Engineer: A tryptophan stands out on a helix of our target, a DUF2913 family protein from Vibrio crassostreae. We have an 85-residue minibinder designed against it.

Target: AIESQNDVDKLYALLERFEKSGLETKLIEETPKQEMDVIYIDRAHIDNCFDNKNRQIAPISLFIHTNELDRFTECLTTQPYFTFELCQASEELNNYHYQLHPISEPDWLSHTV

Starting binder: RYRYLEESGARARRLSMFRRAYAFLQYIVSISSDDPEALIERAKRLAREYFERAGDTEGAEETIEEAADEKRGYLSRARRLFGGE

The predicted pose of the binder on its target:
Amino acid sequence: AIESQNDVDKLYALLERFEKSGLETKLIEETPKQEMDVIYIDRAHIDNCFDNKNRQIAPISLFIHTNELDRFTECLTTQPYFTFELCQASEELNNYHYQLHPISEPDWLSHTV
Amino acid sequence: RYRYLEESGARARRLSMFRRAYAFLQYIVSISSDDPEALIERAKRLAREYFERAGDTEGAEETIEEAADEKRGYLSRARRLFGGE
């Protein structure tokens, strides 16, 4: 593995994996109405989850609209880039909110600095 | 003295402060909360304490409020698309 793969690169690699399984990525800011089998991200939010060295410093929100959740969760459980957490689910509306967490805690959370 | 280097350093510091404040907001404030403003104030308090301990108090209050406003905007954008439940 290439040691220069930063956390931004890992996010895009994960999104590419989703696309290969049939889950398209779109921006919330550019989407007037939900589409099925789409992973929505917020551009400003994503920009704010990484520091100036492209390391993840905050949980990244993915908003999923799908009636094929098993496809999404299989991709999540087999990827090596992030841990993840389901934050909210509306099965009736096929809407799911997941957060991607860094595998190691960000250094700035230490109270010693 | 090279002025652009000083401005670049100041901008980098301000952006780093903003992102650290935003991270507190992201860790604390849930999009599904019934009272997001209470959680925002808690996150702001934690960010303030962090900057005070680090000695980074110049501009901290303004930066924290800017991060809170960005979090509010993010919540609004997400609620627009997914909040018709």

Analyst: That is the target's Trp108. All structures and outcomes here come from computation, not experiment. Each trial alters the working design, our best so far; swapped residues are the binder's, and those they touch are the target's.

Engineer: Phe82, on the binder's third helix, rests against Gln34, Tyr40, Phe63 and Asn95. Tell me whether tyrosine in its place affects binding.

Analyst: It seems to: predicted binding weakens sharply, and no reliable pose emerges. The added hydroxyl may fit poorly among those neighbors.

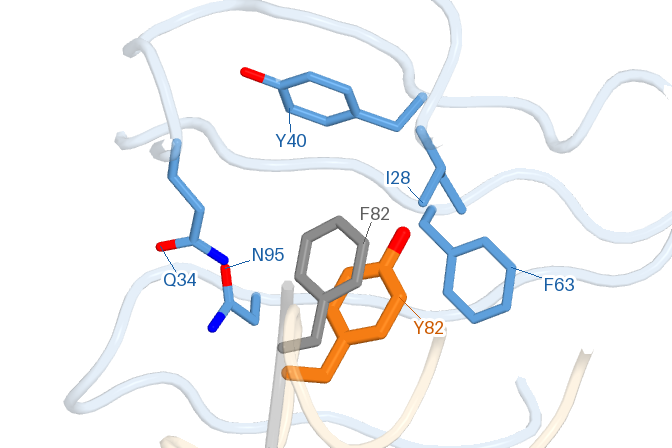
Tyrosine (orange) in place of Phe82 (gray), overlaid on the earlier pose, with target Tyr40 and Phe63 in blue. Throughout, dashed lines are the polar contacts of just the one model drawn; the text follows the consensus of the predictions, so the two can differ.

Engineer: Nearby, Arg77 forms a salt bridge with Asp42. Indicate whether phenylalanine there raises, lowers or preserves binding.

Analyst: It lowers predicted binding greatly, again leaving the pose uncertain. A neutral ring cannot pair with the acid, which probably explains the loss.

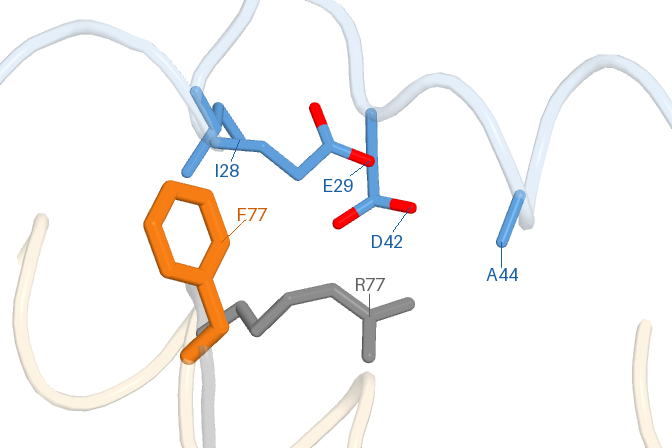
Phenylalanine in place of Arg77, overlaid on the earlier pose near target Glu29 and Asp42.

Engineer: Gln26, on the first helix, touches His45, Ala58 and Pro59, and hydrogen-bonds to Ser61 and Pro59's backbone. Does aspartate there impair binding?

Analyst: Yes, severely, in the prediction. Aspartate bonds to His45 but loses the original hydrogen bonds, perhaps because a carboxylate cannot donate hydrogen as glutamine's amide does.

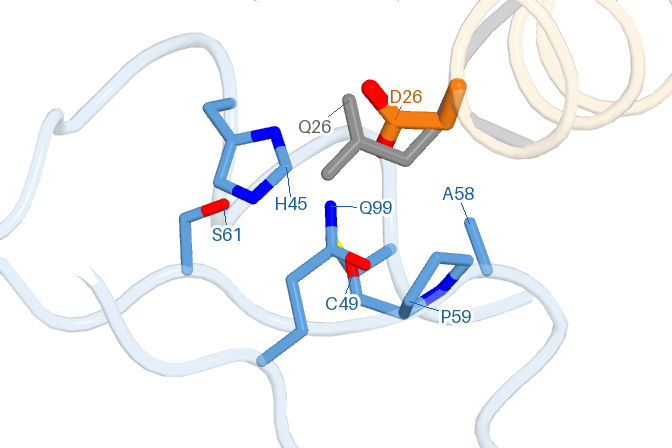
Aspartate in place of Gln26, with target His45, Pro59 and Ser61.

Engineer: Say what methionine in place of Phe82, beside Tyr40 and Phe63, does to the interaction.

Analyst: Nothing notable; the modelled interaction holds. Methionine keeps Phe63 and Asn95, trading Gln34 and Tyr40 for Gln88, Tyr96 and His97. A flexible nonpolar chain apparently suffices, but without a gain we keep phenylalanine.

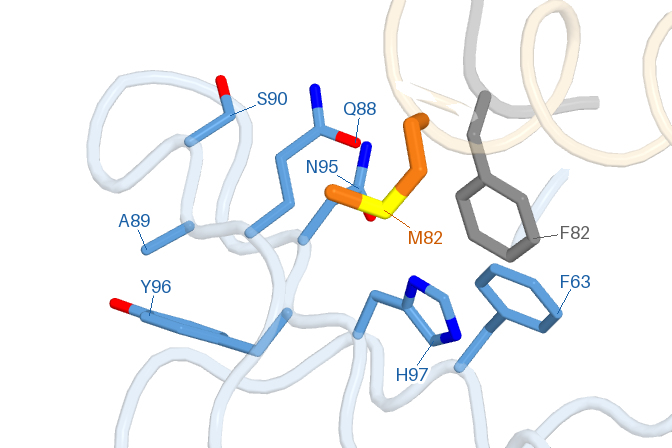
Methionine in place of Phe82, with target Phe63, Gln88, Asn95 and His97.

Engineer: Arg80, on the third helix, hydrogen-bonds to the backbone of Ile28 and Thr31. Tell me whether phenylalanine there affects binding.

Analyst: It seems to: computed binding falls steeply. The ring finds no lasting contact, suggesting that this target loop needs a hydrogen-bond donor.

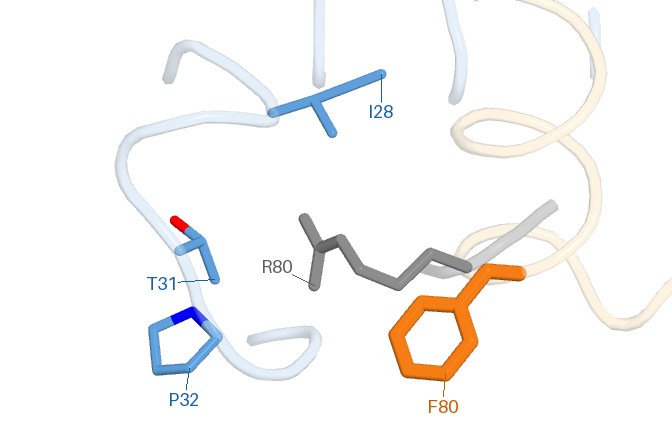
Phenylalanine in place of Arg80, with target Ile28, Thr31 and Pro32.

Engineer: Ala23, on the first helix, sits against Trp108. Indicate how binding responds to glycine there, together with methionine in place of Phe82.

Analyst: The pair lowers predicted binding. Glycine only grazes Ile57, Ala58 and Trp108, while methionine sits much as before. Methionine alone is neutral, so glycine is the likely cause: it removes a packing methyl and may loosen the helix.

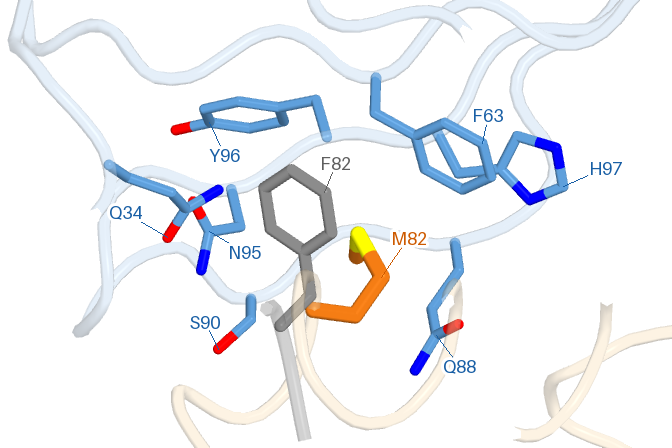
Methionine in place of Phe82 in the double swap, with target Phe63, Asn95 and His97.

Engineer: Tyr27, a helical turn along, lies against Ala58 and Pro59. Does phenylalanine there impair binding?

Analyst: Yes, modelled binding is impaired. The ring keeps Pro59 and exchanges Ala58 for Trp108 and Leu109. Those contacts don't explain the drop, though the position may prefer a polar tip.

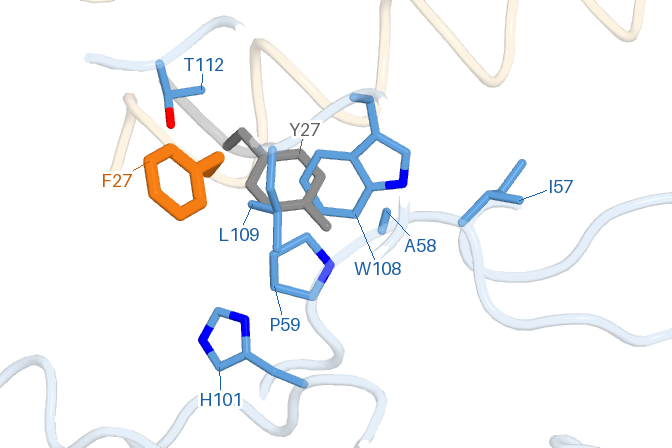
Phenylalanine in place of Tyr27, with target Pro59, Trp108 and Leu109.

Engineer: Say what arginine in place of that same Tyr27 does.

Analyst: It tightens the predicted interaction and joins the working design. Arginine lies along Pro59 and Leu109 and forms a salt bridge with Glu105. That charge pairing plausibly outweighs the binder's Ala23 losing its hold on Trp108.

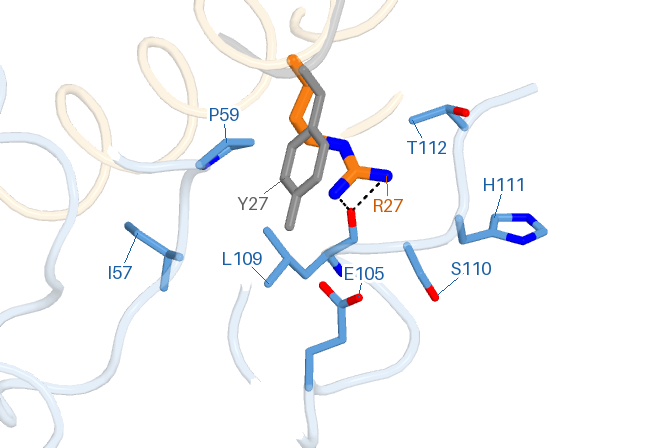
Arginine in place of Tyr27, with target Pro59, Glu105 and Leu109.

Engineer: Ala12, on the first helix, has no consistent target contact. Tell me whether serine there affects binding.

Analyst: It seems to: predicted binding weakens. Serine merely brushes Asn52, so the contacts offer no explanation.

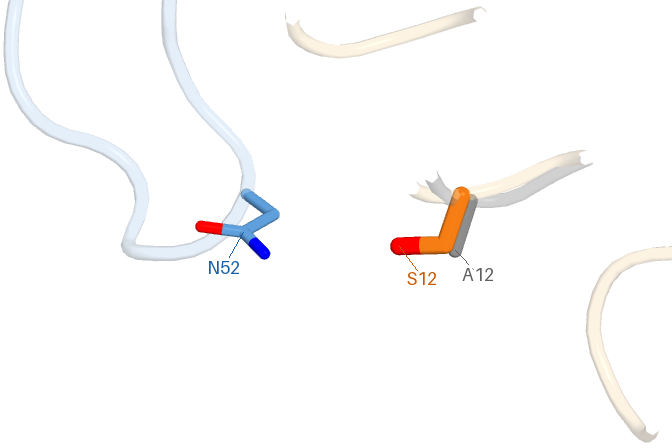
Serine in place of Ala12, with target Asn52.

Engineer: Tyr22, on the first helix, hydrogen-bonds to His45 and touches Asn48. Leu81, on the third, nestles among Ile28, Lys33, Gln34 and Tyr40. Indicate what asparagine at both positions does.

Analyst: It lowers computed binding greatly, and the binder shifts. Asn22 trades His45 for a bond to Asn48's backbone; Asn81 keeps Ile28 and Tyr40 but leaves Lys33. Lost reach or lost hydrophobic surface could be responsible; the swaps aren't separated.

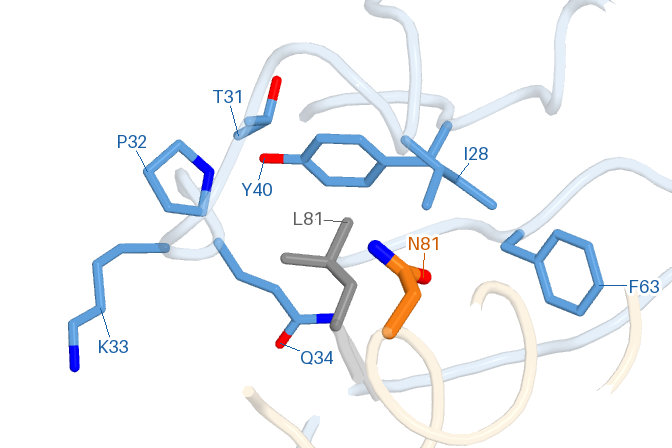
Asparagine in place of Leu81, with target Ile28, Lys33, Gln34 and Tyr40.

Engineer: Arg19, on the first helix, bonds to Asp47's backbone, and Arg80 to the backbone of Ile28, Thr31 and Pro32. Does glutamate in place of Arg19, with alanine in place of Arg80, impair binding?

Analyst: Yes, heavily, by prediction, and the pose moves. Glutamate just rests on Ile57, and alanine makes no stable contact. Neither side chain can donate hydrogen bonds, a likely reason, though I cannot divide the blame.

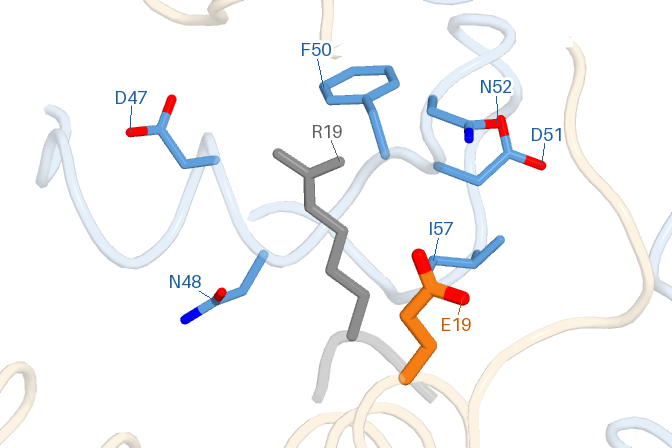
Glutamate in place of Arg19, with target Asp47, Phe50 and Ile57.

Engineer: Say what threonine alone does in place of Tyr22, the partner of His45 and Asn48.

Analyst: It loosens the modelled interaction greatly. Threonine touches Asn48 but loses the His45 bond, and the binder's Gln26 also slips off His45. Like asparagine, it is probably too short.

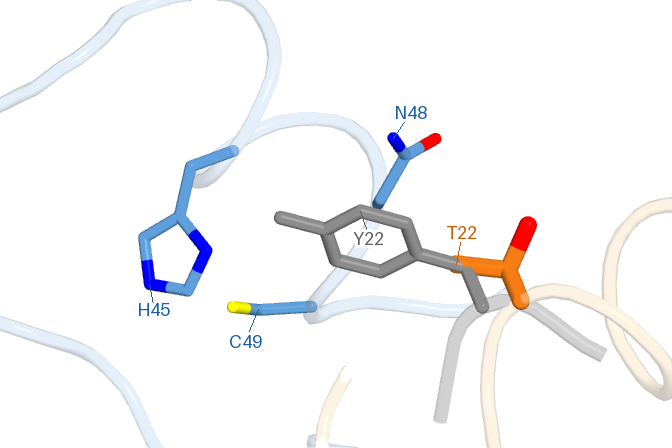
Threonine in place of Tyr22, with target His45 and Asn48.

Engineer: Tell me whether glutamate in place of Gln26, which bonds to Pro59 and Ser61, affects binding.

Analyst: It seems to: predicted binding weakens sharply. The binder shifts, and glutamate touches His45 and Ala58 without those bonds. Since it matches glutamine's length, the trouble with both acids is probably charge or the missing donor.

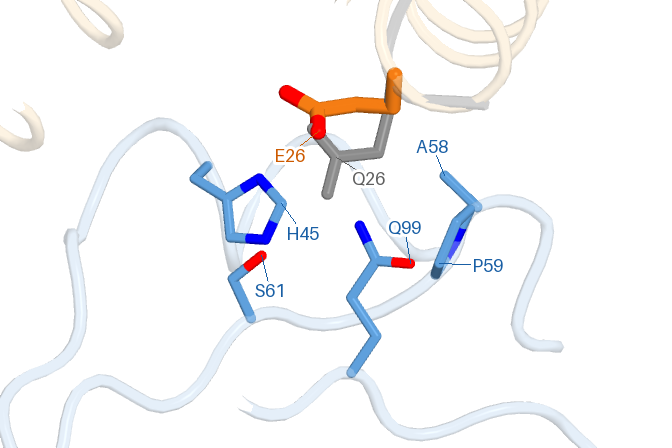
Glutamate in place of Gln26, with target His45, Ala58, Pro59 and Ser61.

Engineer: Leu46, on the second helix, makes no regular target contact; Ala78, on the third, meets Phe63. Indicate how binding fares with phenylalanine in place of Leu46 and aspartate in place of Ala78.

Analyst: Predicted binding drops steeply, with no dependable pose. Burying charge against Phe63 could be costly, but the bulkier residue 46 might also disturb the binder's fold.

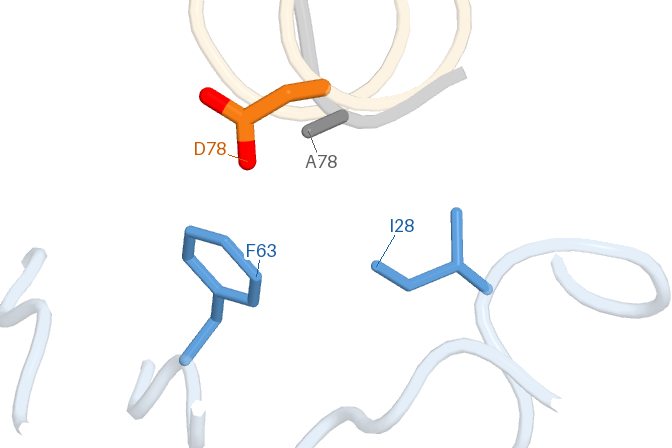
Aspartate in place of Ala78, overlaid on the earlier pose near target Ile28 and Phe63.

Engineer: Leu5, in a loop, sits clear of the target. Tyr74, on the third helix, contacts Asp42, His45 and Phe63 and hydrogen-bonds to Ser61. Does arginine in place of Leu5, with phenylalanine in place of Tyr74, impair binding?

Analyst: No, predicted binding improves, and both swaps enter the working design. Arg5 stays clear, while Phe74 touches the same residues without the hydrogen bond. The binder's Ala23 also regains Trp108. The hydroxyl looks dispensable, but neither swap can be credited alone.

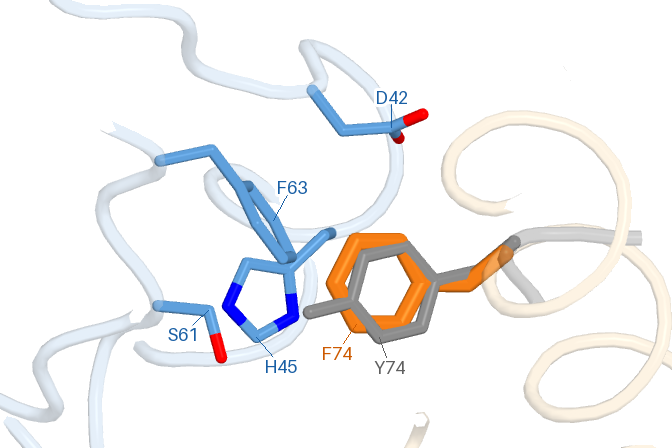
Phenylalanine in place of Tyr74, with target Asp42, His45, Ser61 and Phe63.

Engineer: In the binder's loops, Ile31 touches Phe63 and His97, while Gly83 has no settled partner. Say what valine in place of Ile31, with phenylalanine in place of Gly83, does.

Analyst: Nothing notable; the computed interaction holds. Valine keeps the same partners and phenylalanine gains none, which probably explains the tie. The working design stays unchanged.

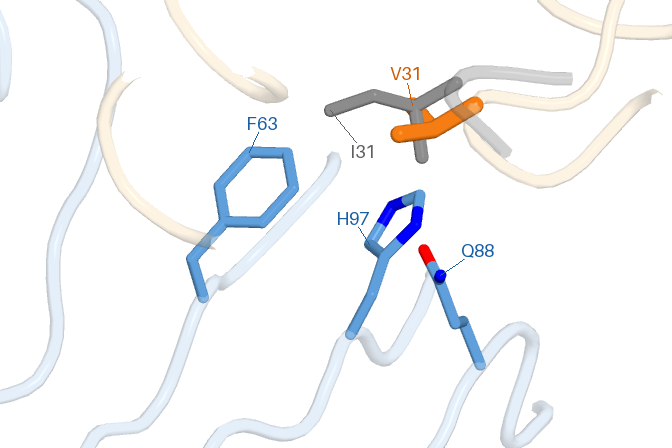
Valine in place of Ile31, with target Phe63 and His97.

Engineer: Which design comes out best?

Analyst: The one carrying Arg5, Arg27 and Phe74. It has a confidently modelled interface and is predicted to bind better than the start.

Final binder: RYRYREESGARARRLSMFRRAYAFLQRIVSISSDDPEALIERAKRLAREYFERAGDTEGAEETIEEAADEKRGFLSRARRLFGGE

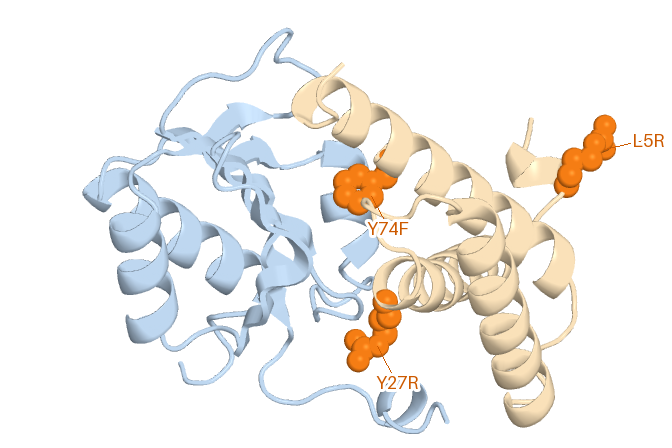
The final complex, with the target pale blue, the binder pale orange and the changed side chains as orange spheres.

Engineer: What does this target want from a binder?

Analyst: The predictions favor nonpolar packing bordered by specific polar contacts. The binder's Ile31, Phe74, Ala78 and Phe82 cover the target's Phe63, with Leu81 alongside on Ile28 and Tyr40; methionine is tolerated at 82. Binder Ala23, Phe24 and Tyr50 meet Trp108.

For polar contacts, they favor Gln26's amide toward Pro59 and Ser61, and Tyr22's reach to His45. Arginines at 27 and 77 pair with the target's Glu105 and Asp42, while those at 19 and 80 bond to its backbone.

They disfavor acids at binder position 26, short side chains at 22, phenylalanine at 27, 77 or 80, tyrosine at 82, serine at 12 and probably glycine at 23.